# Mutating a minibinder against a DUF4878 protein

The starting design is a 74-residue minibinder that lays a strand and a helix against its target, a DUF4878 domain-containing protein from Bacteroidota.

Target: MRKTIVLLSLILVTSITFGQNSTDELTSKFFKMYESNTDEAFDFIFGTNKWMGENKDGTEKVKFQLREYANLMGEYNGFEKLTDKSLGKSLKVSVYLVKYDRQPLRFIFKYYKSKDEWMLYNLKFDENIDDEFDEIMKYDYLNGN

Starting design: NSVEFDFRRRPDVSDAAFAAWRYLRREKGVDAKLALPPDDDRAIFLVEDPAGTRRYRITAWRDGDGAAYEIEEL

Computed backbone of the complex, before any changes:
């Protein structure tokens, strides 16, 4: 029956989808969810790594700390990818600007691919954009720019 | 000033203080604000239920390469 063939195709498509998500796709999905519910966004991205997801005190602390920042910064106004860097085929670091009314946050995602799937192993966020500017300015000064 | 979560890192004093506060919320039904003290090897703070009838002192401290906490009902 046609219905049985479609079910097999859906299973195969689901398997391919699981094996083909890039870090850019994972991070974009995170920010799509973040717009509506930051707690669900963190649960999603931490769930890519069972050792992060099962640490409920750790995941709940991150959610709490983000909400404390958001209380001080106004509305969320979107995100921007600043840079990424790959180290071989299995490690990637991505840096994002996360925009709020009052000021941005910097988000840094570190991903590892042990087999066929990317998992998050480190997430950091802070207000330290000025420190990056300071380092860039020091580099330019020391190099005669 | 950074929030960082890495599954390979051992808990620090801030993590222990948060775990103690979360235990009180989950296991004792205490719904109080959490304000973590400044960066130190030790943190001490008071947690009260909204009625003010139950009060707890949370102490968190560095314990080897990790951290520990203690909850004392006052």
């Amino acid at each position: 029956m046609r219905k049985t063939i479609v079910l097999l195709s859906l299973i195969l498509v689901t398997s391919i989808t699981f094996g083909q998500n890039s870090t850019d796709e994972l991070t974009s999905k995170f920010f799509k969810m973040y717009e509506s519910n930051t707690d669900e966004a963190f649960d999603f991205i931490f769930g890519t790594n069972k050792w992060m997801g099962e640490n409920k005190d750790g995941t709940e602390k991150v959610k709490f700390q983000l909400r404390e920042y958001a209380n001080l910064m106004g509305e969320y106004n979107g995100f921007e990818k600043l840079t990424d860097k790959s180290l071989g085929k299995s490690l990637k670091v991505s840096v994002y600007l996360v925009k709020y009314d009052r000021q941005p946050l910097r988000f840094i995602f570190k991903y590892y691919k042990s087999k066929d799937e990317w998992m998050l192993y480190n997430l950091k966020f802070d207000e330290n954009i000025d420190d990056e500017f300071d380092e860039i300015m020091k580099y330019d000064y020391l190099n005669g720019n | 000033n950074s929030v960082e979560f890495d599954f390979r890192r051992r808990p620090d004093v801030s993590d222990a203080a948060f775990a103690a506060w979360r235990y009180l919320r989950r296991e004792k039904g205490v719904d109080a604000k959490l304000a973590l003290p400044p960066d130190d090897d030790r943190a001490i703070f008071l947690v009260e239920d909204p009625a003010g009838t139950r009060r707890y002192r949370i102490t968190a401290w560095r314990d080897g390469d990790g951290a520990a906490y203690e909850i004392e009902e006052l």

The binder's first strand pairs with a target strand, with backbone hydrogen bonds from V3 and F5 to target F125 and L123. The binder's first helix rests along the target's helical stretch from K56 to F64. All structures and outcomes here are computed, and none is measured in an experiment.

Each candidate adds binder mutations to the working design, the best so far, which at first is the starting design.

## F5->W/D15->E

Problem: Strand residue F5 nestles among target F46, M52, N55, G58, T59 and V62, while helix residue D15 forms a salt bridge with target K61. What happens when both grow?

Solution: Predicted affinity decreases sharply, and the working design stands. W5 keeps its backbone bond but trades target N55, G58 and V62 for N49, L120, Y121 and N122. E15 leaves target K61 for N55 and G58. The altered packing and lost salt bridge may both contribute.

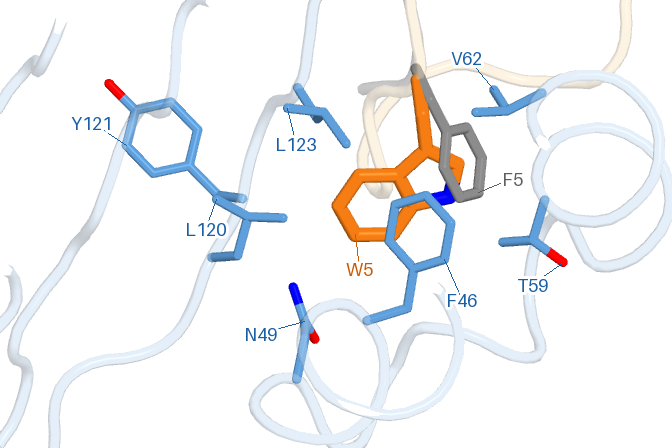
F5->W, with the old side chain gray, the new one orange and target residues, including F46, V62 and Y121, blue. In every panel, a dashed line is a polar contact in that particular model; only those that persist from model to model count as bonds in the text.

## V3->L/P37->A

Problem: Strand residue V3 lies against target Q65 and F125, and loop residue P37 has no lasting target contact. How do leucine and alanine fare?

Solution: There is a large decrease in predicted affinity, so neither is kept. No reliable bound arrangement emerges. Leucine favors strands less than valine does, which might weaken the pairing, and losing proline may loosen the loop.

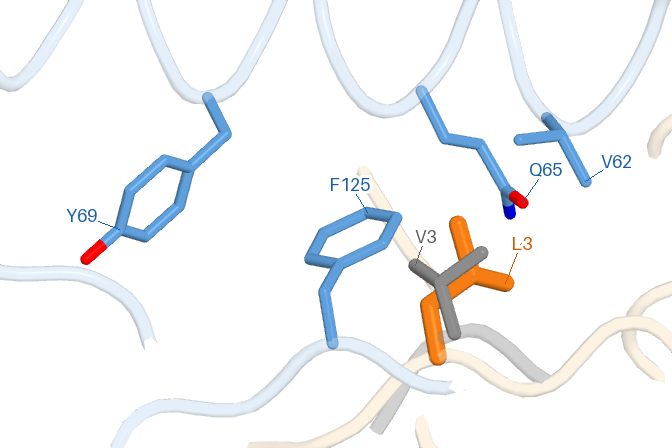
V3->L beside target V62, Q65, Y69 and F125.

## S14->Y/R22->K

Problem: In the binder's first helix, S14 hydrogen-bonds to target K61, while R22 touches target K56 and E60 and forms a salt bridge with D57. What do tyrosine and lysine do here?

Solution: They decrease predicted affinity greatly and are dropped. The binder's placement is uncertain. Tyrosine may crowd the helix contact, and lysine, though positive, lacks arginine's broad hydrogen-bonding head.

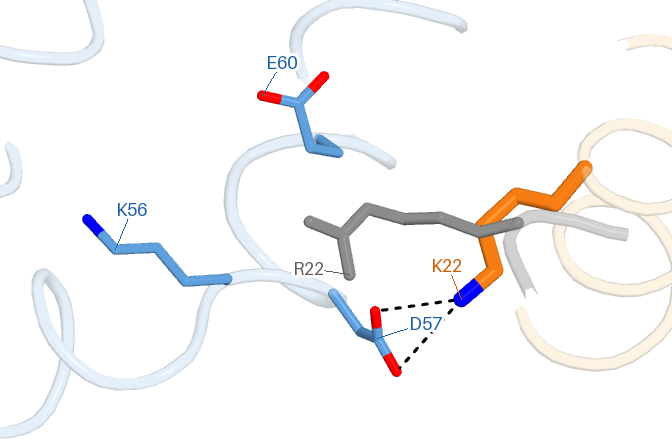
R22->K beside target K56, D57 and E60.

## N1->F/V3->I/F7->I

Problem: Terminal N1 has a backbone hydrogen bond with target Y69, V3 meets target Q65 and F125, and loop residue F7 covers target W51, M52 and Y121. How do these hydrophobic replacements compare?

Solution: Predicted affinity decreases, and the candidate is set aside. F1 reaches target Y69, L105 and E127, and I3 keeps valine's contacts. I7 exchanges packing against target Y121 for a backbone bond. Binder S2 loses target D126, and binder R9 approaches the similarly positive target K61. These costs probably outweigh the gains.

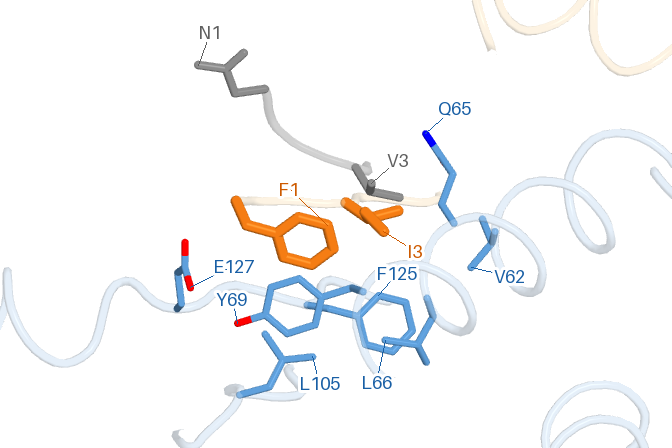
V3->I and N1->F near target Y69, F125 and E127, with the old binder overlaid on the new pose.

## V3->I/E4->L/L34->Y

Problem: V3 touches target Q65 and F125, and its strand neighbor E4 hydrogen-bonds to target N122 and leans on K124. Loop residue L34 only grazes target F64. What follows from changing all three?

Solution: A steep decrease in predicted affinity rules the candidate out. Its contacts cannot be assigned reliably. One possible cause is that leucine cannot supply glutamate's side-chain hydrogen bonding.

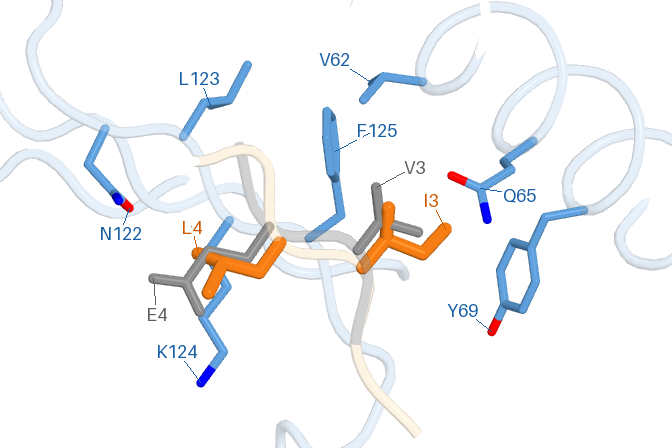
V3->I and E4->L near target Q65, N122, K124 and F125.

## D6->P/S14->L/F18->M

Problem: Strand residue D6 hydrogen-bonds to target N122. On the helix, S14 bonds to target K61, and F18 rests on target E60, K61 and F64. How does this combination fare?

Solution: Predicted affinity decreases greatly, leaving the working design unchanged. The complex is too uncertain to read. Proline may distort the strand, while the helix gives up a hydroxyl and an aromatic ring.

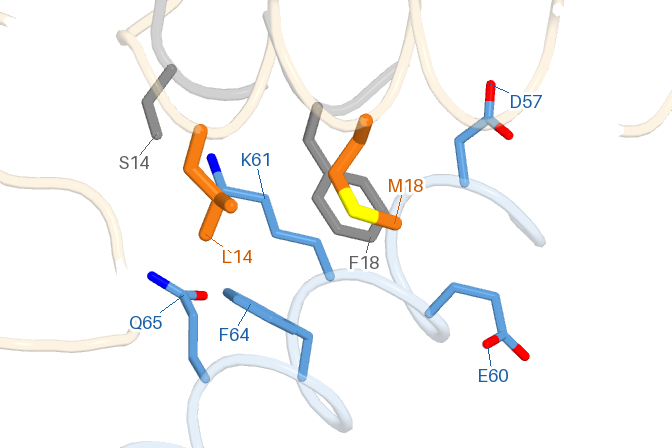
F18->M and S14->L near target E60, K61 and F64.

## V3->W/D6->T

Problem: On the binder's strand, V3 contacts target Q65 and F125, and D6 bonds to target N122. What is the effect of tryptophan and threonine?

Solution: The pair brings a large decrease in predicted affinity and is discarded. Without a dependable pose, one can only suspect tryptophan's bulk or a disturbed bond to target N122.

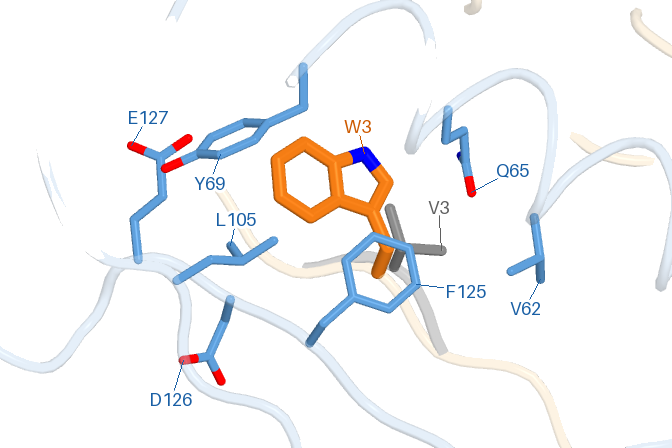
V3->W near target Q65, Y69, L105 and F125.

## S2->K/V3->I/E4->D

Problem: Just before the strand, S2 touches target K124 and bonds to D126. V3 meets target Q65 and F125, and E4 bonds to target N122. What does rewriting this stretch do?

Solution: It decreases predicted affinity sharply and is not adopted. The binder has no well-defined placement. Lysine might be repelled by target K124, and the shorter aspartate might miss target N122.

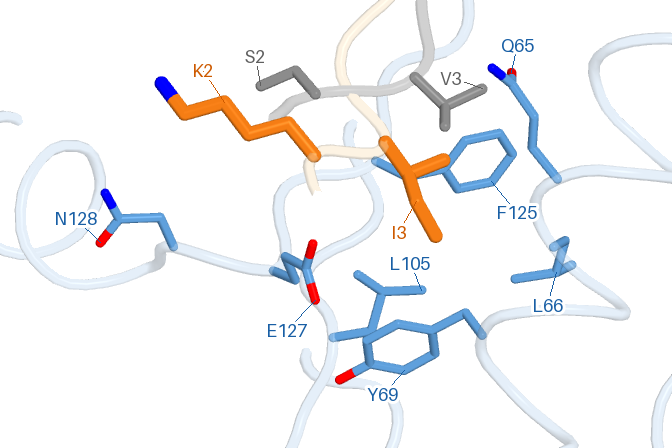
V3->I and S2->K near target Q65, F125, E127 and N128.

## R8->Q/R22->K

Problem: Loop residue R8 lies against target Y121, and helix residue R22 pairs with target D57. What happens when both arginines are replaced?

Solution: Predicted affinity decreases steeply, so both arginines stay. The new contacts are unclear. Both candidates with K22 fare poorly, which suggests that arginine suits this site, though neither isolates the mutation.

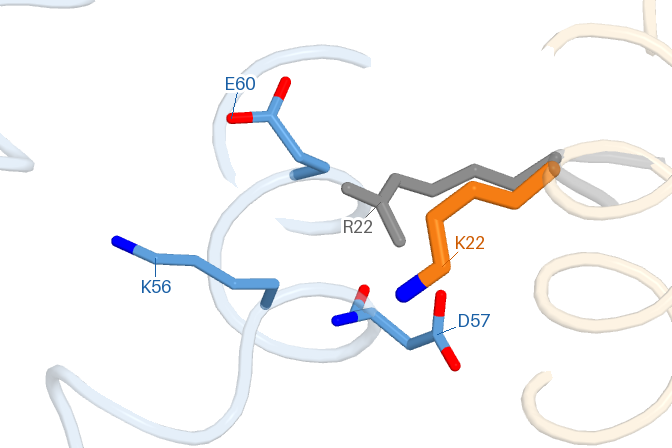
R22->K near target K56, D57 and E60, with the candidate overlaid on the earlier design's pose.

## N1->Y/F5->L

Problem: N1 bonds to target Y69, and F5 fills the pocket lined by target F46, M52 and V62. What comes of adding a ring at one position and removing it at the other?

Solution: The result is a large decrease in predicted affinity, and neither mutation is kept. Y1 engages target Q65, Y69 and E127, while L5 stays in the pocket but loses target N55. Binder S2 lets go of target D126. Leucine may underfill the pocket, and a terminal ring may displace its neighbor.

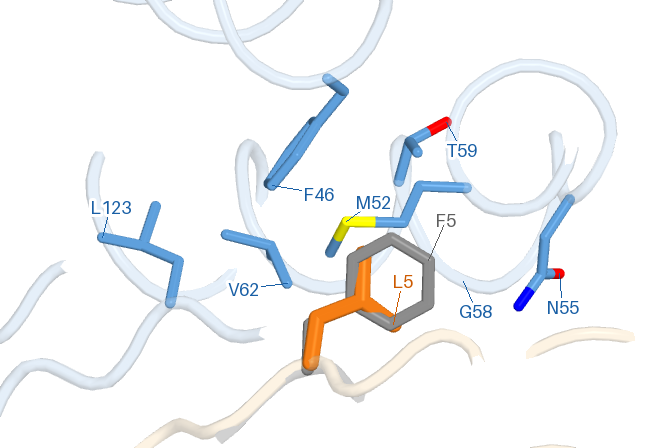
F5->L among target F46, M52, N55 and V62.

## V3->L/D6->S

Problem: V3 rests on target Q65 and F125, and D6 bonds to target N122. How does the strand respond to leucine and serine?

Solution: Predicted affinity decreases greatly, and the candidate is dropped. No trustworthy pose shows why. Both L3 candidates share this outcome, making leucine a suspect, although each carries another mutation.

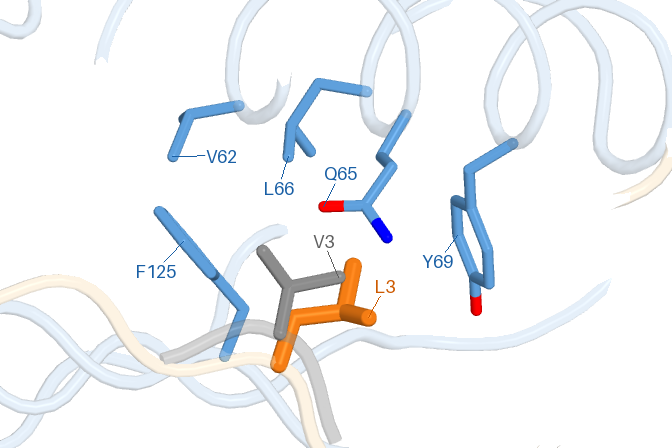
V3->L near target V62, Q65, L66 and F125.

## S2->N/D6->E/W21->I

Problem: S2 and D6 hydrogen-bond to target D126 and N122 respectively, while helix residue W21 has no regular target partner. What do longer polar groups and a smaller hydrophobic one do?

Solution: Together they decrease predicted affinity sharply, so the working design remains. The binding geometry is unresolved. Added length may misalign the hydrogen bonds, or losing tryptophan may unsettle the helix's packing.

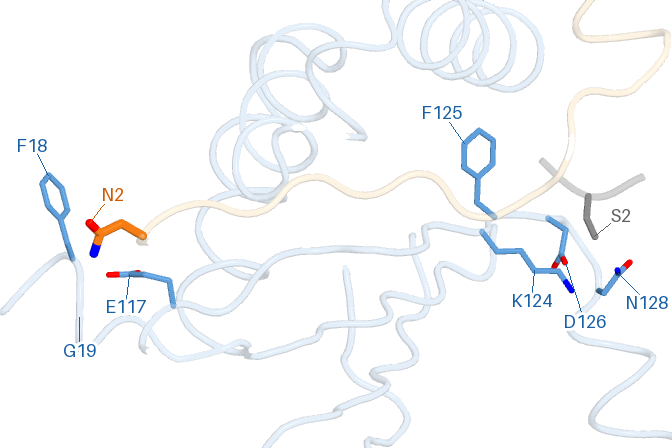
S2->N near target K124, D126 and N128, with the candidate overlaid on the earlier design's pose.

## N1->Q/I44->T

Problem: N1 makes a backbone hydrogen bond with target Y69, and I44, in the binder's second strand, has no sustained target contact. How do glutamine and threonine fare?

Solution: Predicted affinity increases, and this candidate becomes the working design. Q1 retains the bond to target Y69, and T44 gains no partner. The contacts at these positions do not explain the gain.

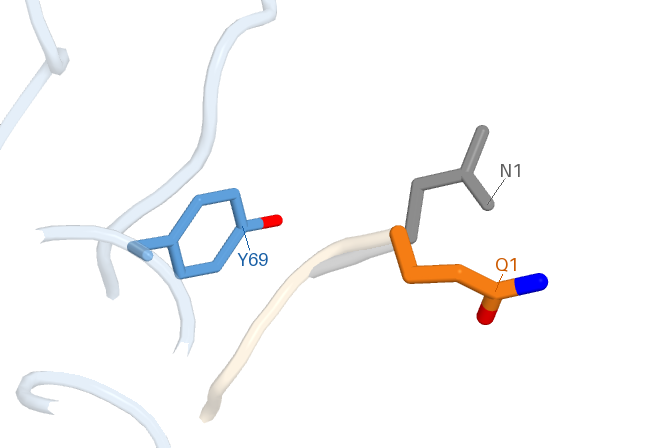
N1->Q beside target Y69.

## S2->W/D15->Q

Problem: S2 hydrogen-bonds to target D126, and D15 pairs with the charge of target K61. What follows from a large ring and a neutral amide?

Solution: A large decrease in predicted affinity follows, and both are rejected. W2 spreads across target R106, I108, K124, F125 and D126 but loses the hydrogen bond. Q15 touches target K61 without a salt bridge. Wider packing apparently fails to replace these polar interactions.

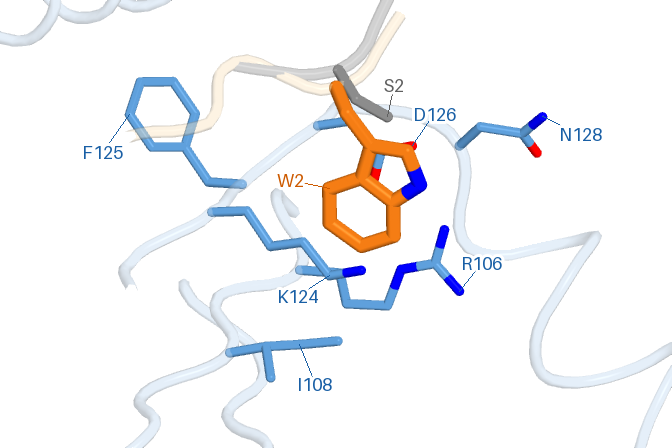
S2->W near target R106, I108, K124 and D126.

## F7->V/L34->N

Problem: In the binder's loops, F7 covers target W51, M52 and Y121, and L34 brushes target F64. What is the effect of valine and asparagine?

Solution: Predicted affinity decreases steeply, and neither is retained. V7 keeps the same partners and adds a backbone bond to target Y121, while N34 has no lasting contact. Binder W21 gains target F64, but binder R8, R22 and L36 lose target Y121, K56 and K61 respectively. Like I7, V7 may offer less packing surface than the ring.

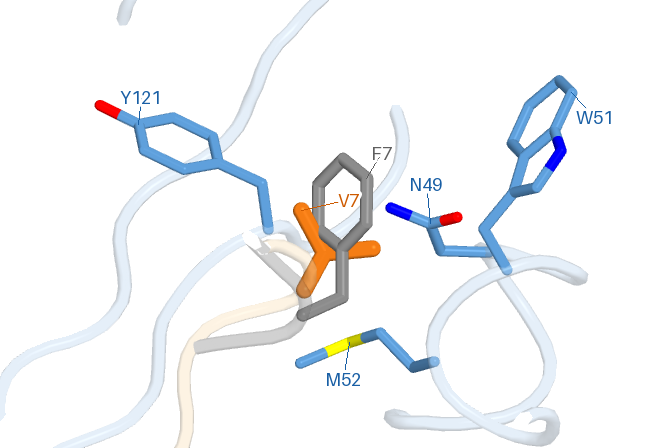
F7->V near target N49, W51, M52 and Y121.

## R10->K/R26->E/D40->E

Problem: Loop residues R10 and D40 and first-helix residue R26 make no consistent target contact. What do two conservative swaps and a charge reversal do?

Solution: They increase predicted affinity, and all three join the working design. None gains a steady contact, so the cause is unclear. A changed charge balance within the binder is one possibility.

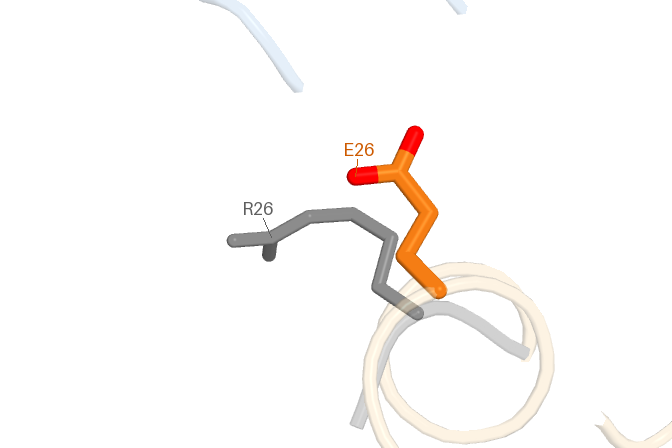
R26->E, with no target residue near enough to draw.

## P38->V/F45->L

Problem: Loop residue P38 and second-strand residue F45 have no stable target partners. How do valine and leucine compare?

Solution: An increase in predicted affinity carries both into the working design. Neither new residue steadily touches the target. They may act indirectly, by adjusting the fold behind the interface.

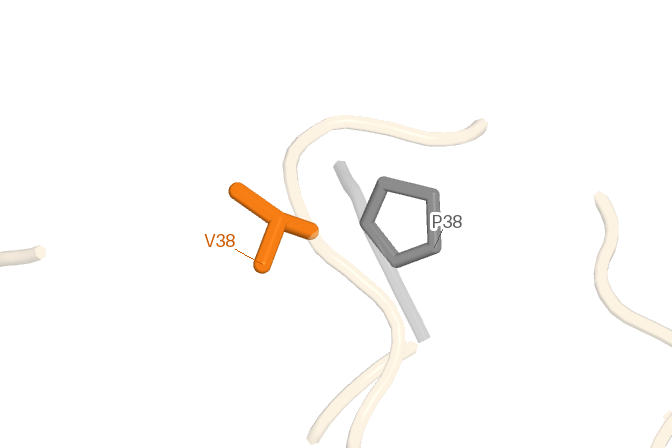
P38->V, with no target residue near enough to draw.

## The resulting design

The best design carries N1->Q/R10->K/R26->E/P38->V/D40->E/I44->T/F45->L, and its predicted affinity is greatly increased over the start.

Final design: QSVEFDFRRKPDVSDAAFAAWRYLREEKGVDAKLALPVDEDRATLLVEDPAGTRRYRITAWRDGDGAAYEIEEL

Its confidently modelled interface preserves the strand pairing and helix contacts. Binder V3 also meets target V62, binder W21 and L34 rest on target F64, and binder L36 lies against target K61, F64 and Q65.

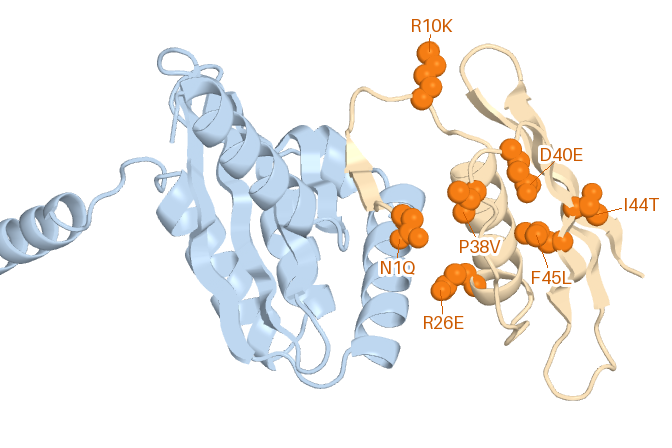
The final complex, with the target pale blue, the binder pale orange and side chains that differ from the start as orange spheres.

## What the target wants

The predictions favor a binder strand paired with target L123 and F125, carrying compact valine at position 3 and phenylalanine at 5. In the following loop, they favor phenylalanine at 7 over target W51, M52 and Y121, with R8 alongside. Polar binder residues S2, E4 and D6 supply hydrogen bonds to target D126 and N122.

On the binder's helix, they favor small polar S14 and acidic D15 facing target K61, aromatic F18 against target F64, and R22 paired with target D57. Hydrophobic W21, L34 and L36 complete the binder's patch around target F64.

The predictions argue against resizing the hydrophobic anchors or trading polar bonds for bulk, although mutations come in groups, so individual preferences remain inferences. Every predicted gain leaves these central side chains intact and changes only the terminus or positions without steady target contact.